# Fitting a minibinder to the phosphatase NudJ

How does a small helical protein grip a surface that mixes exposed aromatic rings, charged side chains and a glycine-rich loop? Rings offer greasy surface, charges are costly to pull out of water, and glycines present little but backbone. That was the problem posed by this site on NudJ, a phosphatase from Bacilli.

The target sequence, possibly one domain of the protein, was: MGKERGKVWLGAAGIVMNGNGEWLVVKKTYGGLKGKWSFPAGFVEPGERADEAAIREVAEETGIRTELSGMAGFRTGVLKGEISDNMALFLLRPLSDSQPVIPQEREIAEARWMTPHELSDSPDSSLLIHEIAGEAVDGGLPEVRGAWPGDIFGYTSYKFFFRKGGAGPDF

The starting binder, 66 residues long, was: MKKMTFDEFFDRMLDYFKENGANEEKALRFLSFEAPDSYENYLSDDGMSFDEYREDLLDFFKENKQ

Structure prediction before any mutation:
Amino acid sequence: MGKERGKVWLGAAGIVMNGNGEWLVVKKTYGGLKGKWSFPAGFVEPGERADEAAIREVAEETGIRTELSGMAGFRTGVLKGEISDNMALFLLRPLSDSQPVIPQEREIAEARWMTPHELSDSPDSSLLIHEIAGEAVDGGLPEVRGAWPGDIFGYTSYKFFFRKGGAGPDF
Amino acid sequence: MKKMTFDEFFDRMLDYFKENGANEEKALRFLSFEAPDSYENYLSDDGMSFDEYREDLLDFFKENKQ
Repeated sequence: MGKERGKVWLGAAGIVMNGNGEWLVVKKTYGGLKGKWSFPAGFVEPGERADEAAIREVAEETGIRTELSGMAGFRTGVLKGEISDNMALFLLRPLSDSQPVIPQEREIAEARWMTPHELSDSPDSSLLIHEIAGEAVDGGLPEVRGAWPGDIFGYTSYKFFFRKGGAGPDF
Repeated sequence: MKKMTFDEFFDRMLDYFKENGANEEKALRFLSFEAPDSYENYLSDDGMSFDEYREDLLDFFKENKQ
């Protein structure tokens, strides 16, 4: 049977902000988030980066095509003392503010643009949204441009998110 | 009636999924994502019951996780 270990999961969520300062939020058709505003999210699958998973989930759930703007945060916790439950939160920007919102029929009951202020005041917002929706989210942790760990590791894709003004060269 | 703990809620959900033919690893991953919010609402005054949540979640899981 081998050594017993709990599971480690990584999810990714997309905080999509349009040119009017609104966030893209969804209400699920099922589960505890039925009737509650949440961010589009899902598990990171083999072969993709976590930011790619956030972009994919947003497109799948809402039809909105997006690009990466930065990393907003990371939620981590332990369920039942044995499940490492993790969610990376990415800041995304729609490729165009004119894209129609098309909720994925099976999973999403409603998808909408709402301001953080409206979400903070709403009793229908999920816990995560209430935790962050009273605050402006400015850029987050940017992608470090040109970061590459070297070819010897066999990475086919690599991104690094870090606060500017660290120990690196200043140009 | 006393509300169960989150651990009891989760374990009973997982057992129910397995009793109904779910692959354990897939069910565990699904419930890790879905159970916390379902439990939060289960605790609320107007939330669904445990029996309602287990059917709601299992129905979605089976239709989308075959």

Every structure and every effect on binding here came from a model that predicts complexes and rates their interfaces, with nothing measured. A script made each mutant from the best design so far, which we will call the incumbent.

## The central helix and its flanks

The first mutant changed E to D at position 25 and R to Y at position 29, in binder helix 2. The result was a predicted loss. R29 had lain against target W9 and F43 and paired with target E45, while E25 only grazed the surface. Tyrosine cannot form that salt bridge, which may have mattered, but the mutant could not be placed reliably.

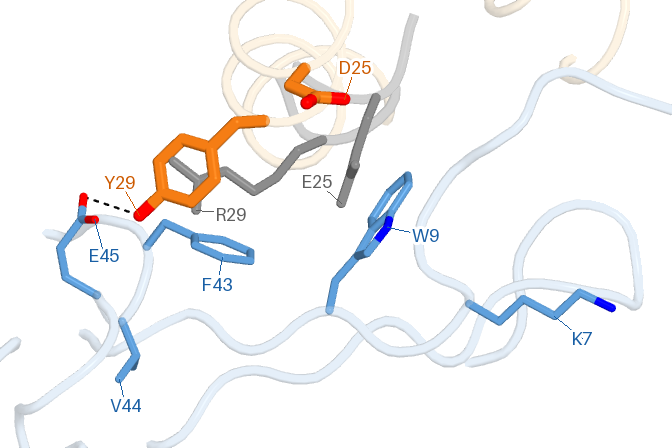
R to Y at position 29 and E to D at position 25 near target W9, F43 and E45, with old side chains gray, new ones orange and target residues blue. Here and below, any dashes link polar atoms that lie close in one sampled model; some don't hold up in repeat predictions, and the text doesn't count them.

Next came D to A at position 11 with D to E at position 56, for a predicted loss. In helix 1, D11 had paired with target K80; in helix 3, D56 had touched target Y30 and hydrogen-bonded to the backbone of target G31. With no trustworthy complex, the two edits could not be untangled.

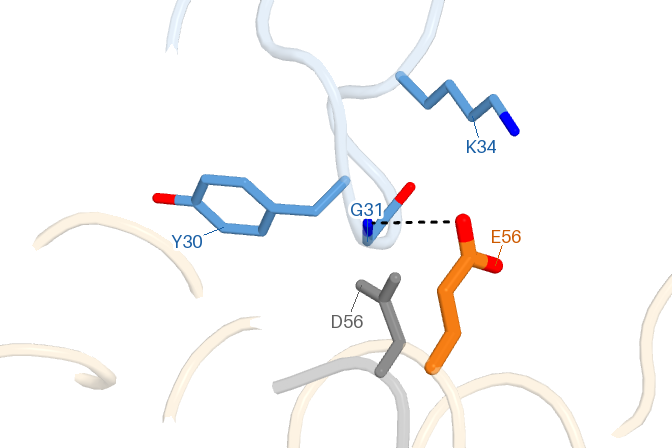
D to E at position 56, beside target Y30, G31 and K34.

## Around the glycine loop

Changing Y to L at position 53, in helix 3, brought a predicted gain. Tyrosine had rested on target G31 and G32, whereas leucine hardly reached them, and binder L57 and N41 now settled against these glycines. Perhaps the smaller side chain let its neighbours approach. This mutant became the incumbent.

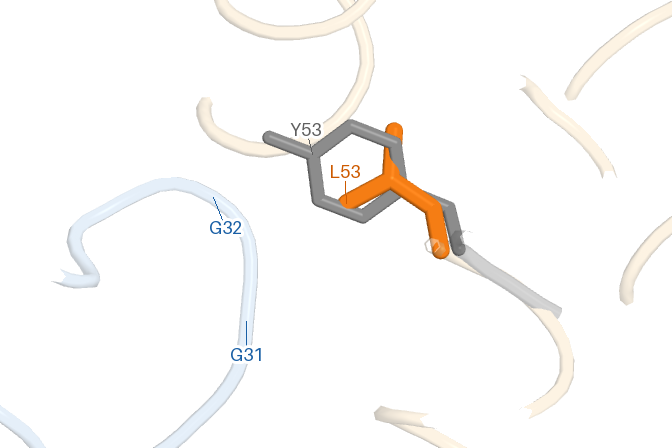
Y to L at position 53, beside target G31 and G32.

One turn along, L to Q at position 57 gave a predicted loss. Glutamine still touched target G31, but target Y30 lost its packing with binder F30 and its hydrogen bond with binder E34. A polar group here may have unsettled the helices around that ring.

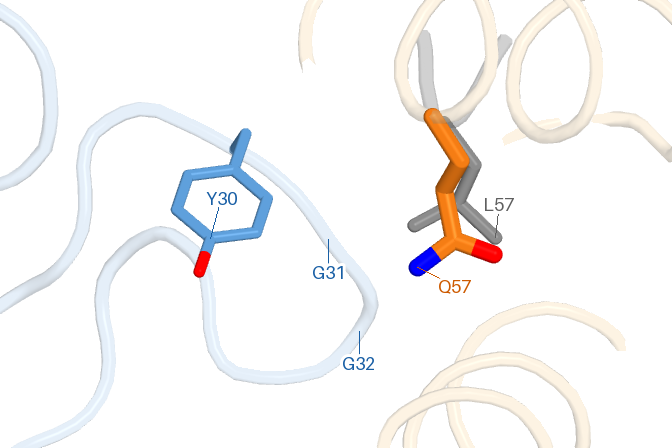
L to Q at position 57, near target Y30, G31 and G32.

In helix 2, E to D at position 34 and D to Y at position 37 together produced a predicted gain. The shorter D34 gave up a salt bridge to target K28 and a hydrogen bond to target Y30. Y37 covered target G32 as well as L33, while binder N41 let go of that glycine and N64 met target R106. A ring lying on exposed backbone may have repaid the lost polar contacts, although neither edit was tested alone. Both were carried forward.

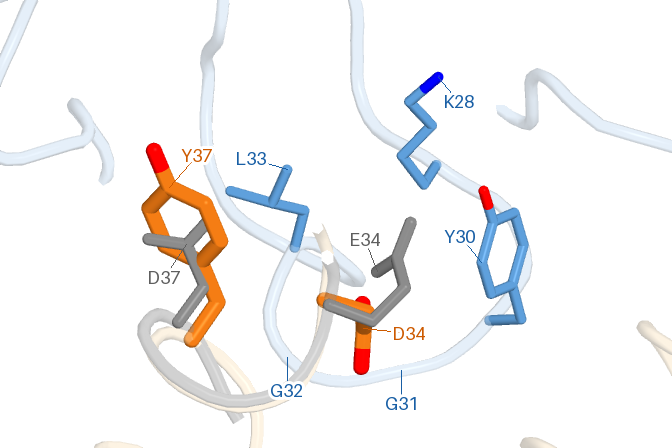
E to D at position 34 and D to Y at position 37, with target K28, Y30, G32 and L33.

With E to K at position 24 and N to S at position 41, the predicted loss was large. Position 24 had no steady target contact before or after, and serine gave up only a glancing touch on target G32. Farther off, helix 1 lost some packing on target K80 and I83, and binder S32 lost its hydrogen bond to target W9. The local contacts did not explain this result.

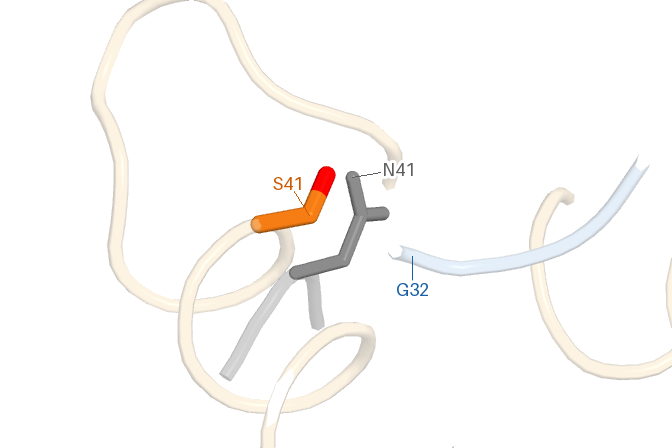
N to S at position 41, near target G32.

Pairing L to S at position 28 with Y to L at position 37 also led to a large predicted loss. L28 had leaned on target W9, which serine scarcely reached, and L37 kept target L33 but uncovered G32. Reduced coverage at either spot could have been responsible.

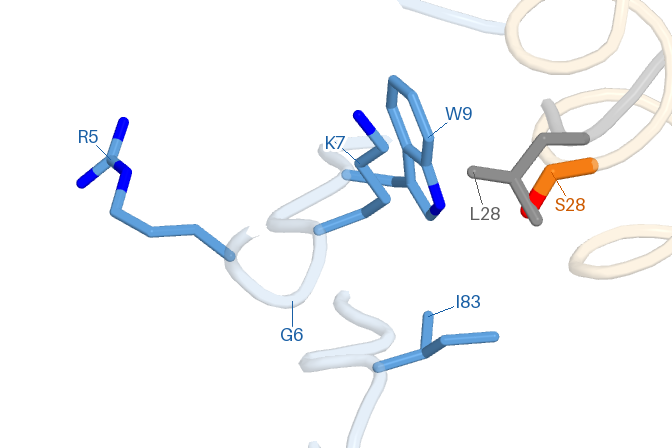
L to S at position 28, near target K7, W9 and I83.

## The strand surface and its edges

The next mutant combined E to K at position 24 with P to I at position 36. It showed a large predicted loss. P36, in helix 2, had sat against target L79, and no dependable arrangement emerged for the mutant. Proline may have shaped the helix usefully, but the charge reversal at position 24, never tried alone, remained a suspect too.

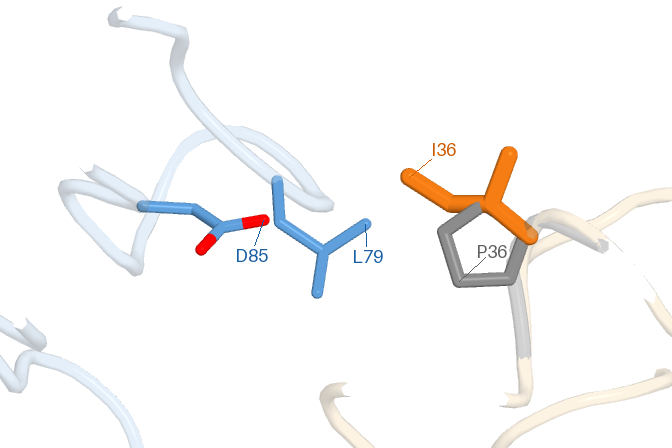
P to I at position 36, beside target L79 and D85.

In a binder loop, N to D at position 23 left predicted binding essentially unchanged. Neither residue held steady contact with the target, and target R106 merely traded a hydrogen bond with binder N64 for a salt bridge with binder E63. The incumbent stayed.

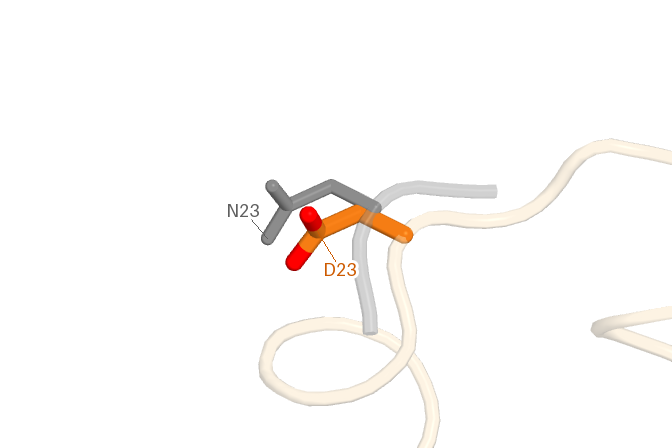
N to D at position 23, with no target residue close enough to draw.

What about F to I at position 33 with F to V at position 60? That meant a large predicted loss. F33 had nestled against target A41, F43 and M87, and F60 against target Y30 and E107. Smaller, branched side chains probably could not replace those broad rings, though the model found no convincing pose in which to check.

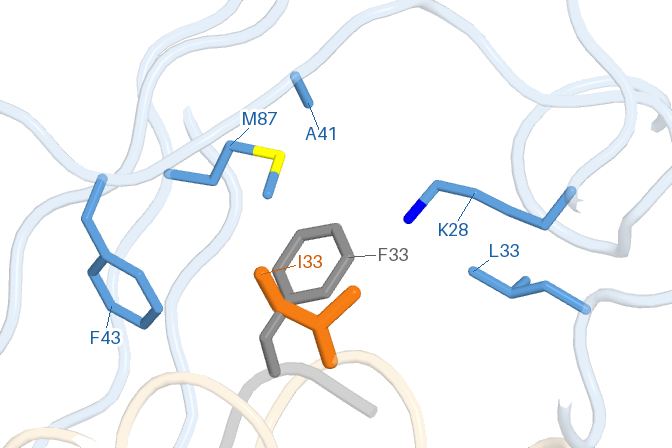
F to I at position 33, among target A41, F43 and M87.

On its own, L to E at position 28 made no appreciable difference to the prediction. Leucine's contact with target W9 gave way to a salt bridge with target K7 and packing on target I83, while binder E25 took up the tryptophan. The exchange appeared roughly even, and the incumbent kept its leucine.

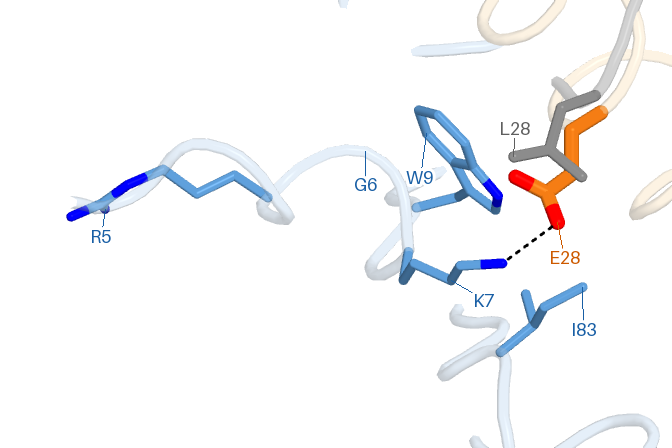
L to E at position 28, near target K7, W9 and I83.

The edit D to E at position 11 added one methylene group and caused a large predicted loss. The salt bridge to target K80 survived, yet binder F6 and D7 came off that lysine, and F10 came off target I83. The longer acid may have held the charge pair at a distance that spoiled the surrounding packing.

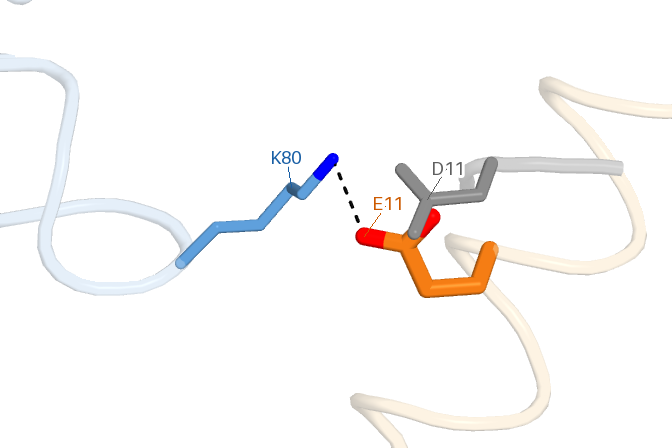
D to E at position 11, beside target K80.

Also in helix 1, F to D at position 6 carried a large predicted loss. The ring had rested on target L79 and K80, and the mutant's placement was uncertain. A small, charged carboxylate was presumably a poor partner for leucine and the hydrocarbon stem of lysine.

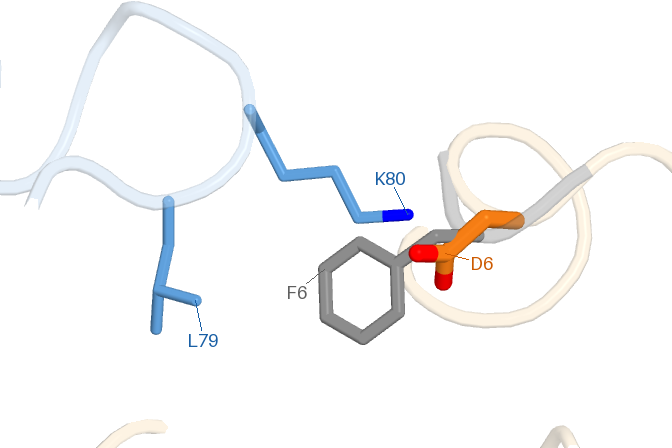
F to D at position 6, beside target L79 and K80.

## Polar side chains across the interface

Together, D to N at position 7 and S to D at position 38 yielded a predicted gain. Both positions kept their roles, with N7 against target K80 and D38 hydrogen-bonded to the backbone of target G32. Elsewhere, binder D34 paired with target K28, F33 reached target G42 and Y37 reached target S126, although S32 lost its hydrogen bond to target W9. This suggested a better seating of helix 2, for which neither edit could take sole credit. The mutant became the incumbent.

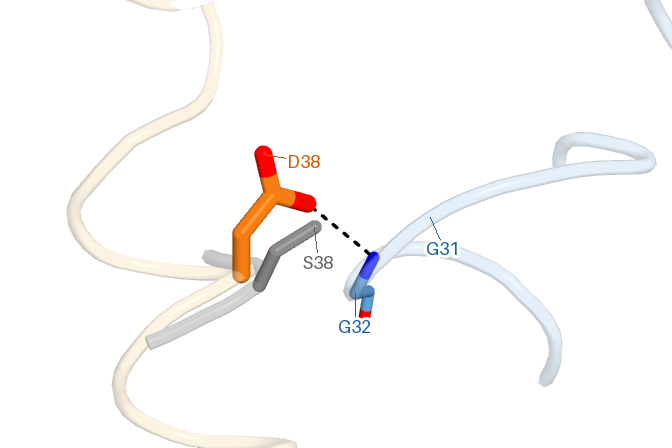
S to D at position 38, beside target G31 and G32.

Then came N to S at position 7 with D to P at position 11, and a large predicted loss. Serine had no lasting hold on target K80, and proline touched that lysine without pairing with its charge. Proline may also have strained helix 1.

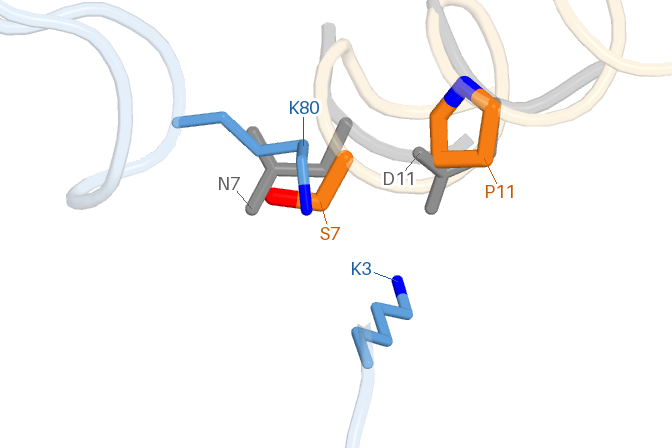
D to P at position 11 and N to S at position 7, near target K3 and K80.

For S to K at position 32, the model predicted a large loss. Serine had fitted against target W9, where a long, positive side chain might be crowded or repelled by nearby target K7. Without a reliable complex, that remained conjecture.

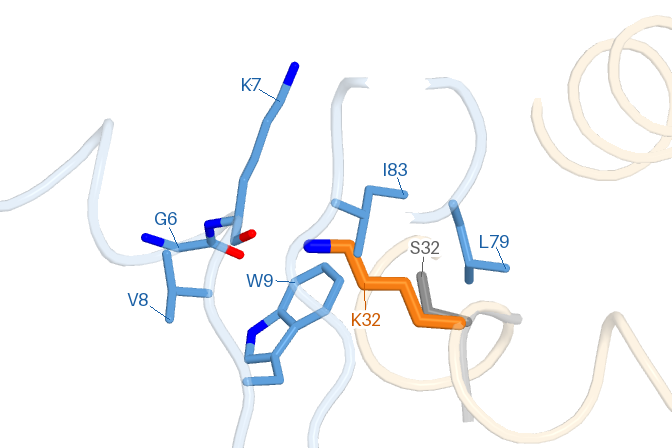
S to K at position 32, laid onto the earlier design's pose near target K7, W9, L79 and I83.

Changing D to V at position 11 and D to W at position 34 resulted in a large predicted loss. The aspartates had paired with target K80 and K28, respectively, and the mutant found no credible docking. Removing either salt bridge, or adding tryptophan's bulk, could have contributed.

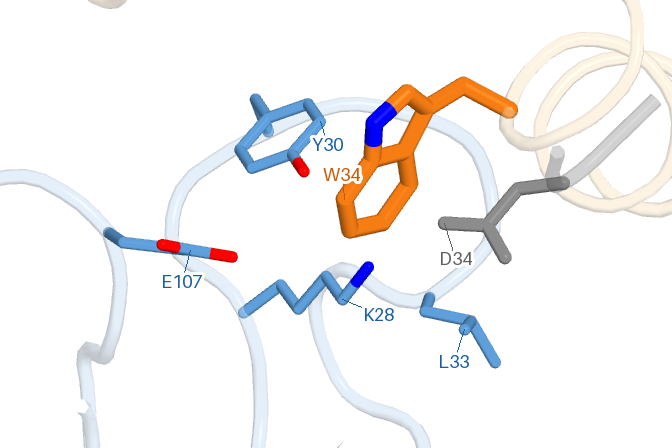
D to W at position 34, laid onto the earlier design's pose near target K28, Y30, L33 and E107.

## The whole interface

The best design carried N7, D34, Y37, D38 and L53. Its interface was confidently modelled, with a large predicted gain over the start.

Its sequence was: MKKMTFNEFFDRMLDYFKENGANEEKALRFLSFDAPYDYENYLSDDGMSFDELREDLLDFFKENKQ

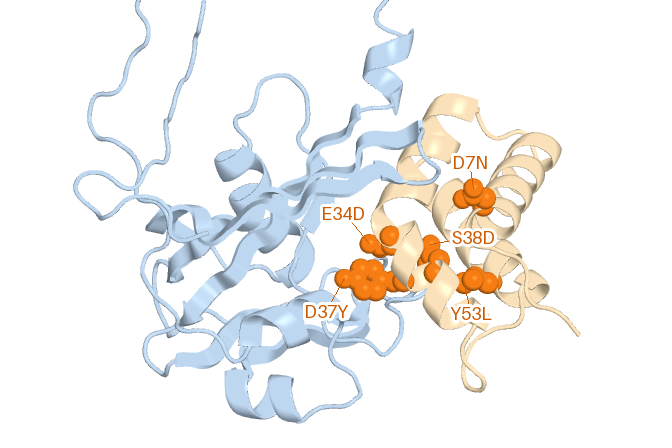
The final complex, with the target pale blue, the binder pale orange and side chains that differ from the start as orange spheres.

So what did this target want? In helix 1, the predictions favored aromatic F6 and F10 around target K80, with a short acid at position 11 to meet its charge. In helix 2, they favored R29 spanning target W9, F43 and E45, a small residue at position 32, and an aromatic F33 against target A41, F43 and M87. Position 28 accepted leucine or glutamate.

Around the target's glycine loop, the preferred binder combined short acids at positions 34, 38 and 56, rings at 37 and 60, and leucines at 53 and 57. Many of these preferences rested on paired edits, and F10 on contacts alone. The clearest things to avoid, according to single-edit predictions, were aspartate at position 6, lysine at 32, tyrosine at 53, glutamine at 57, and a longer acid at 11, even with its salt bridge intact.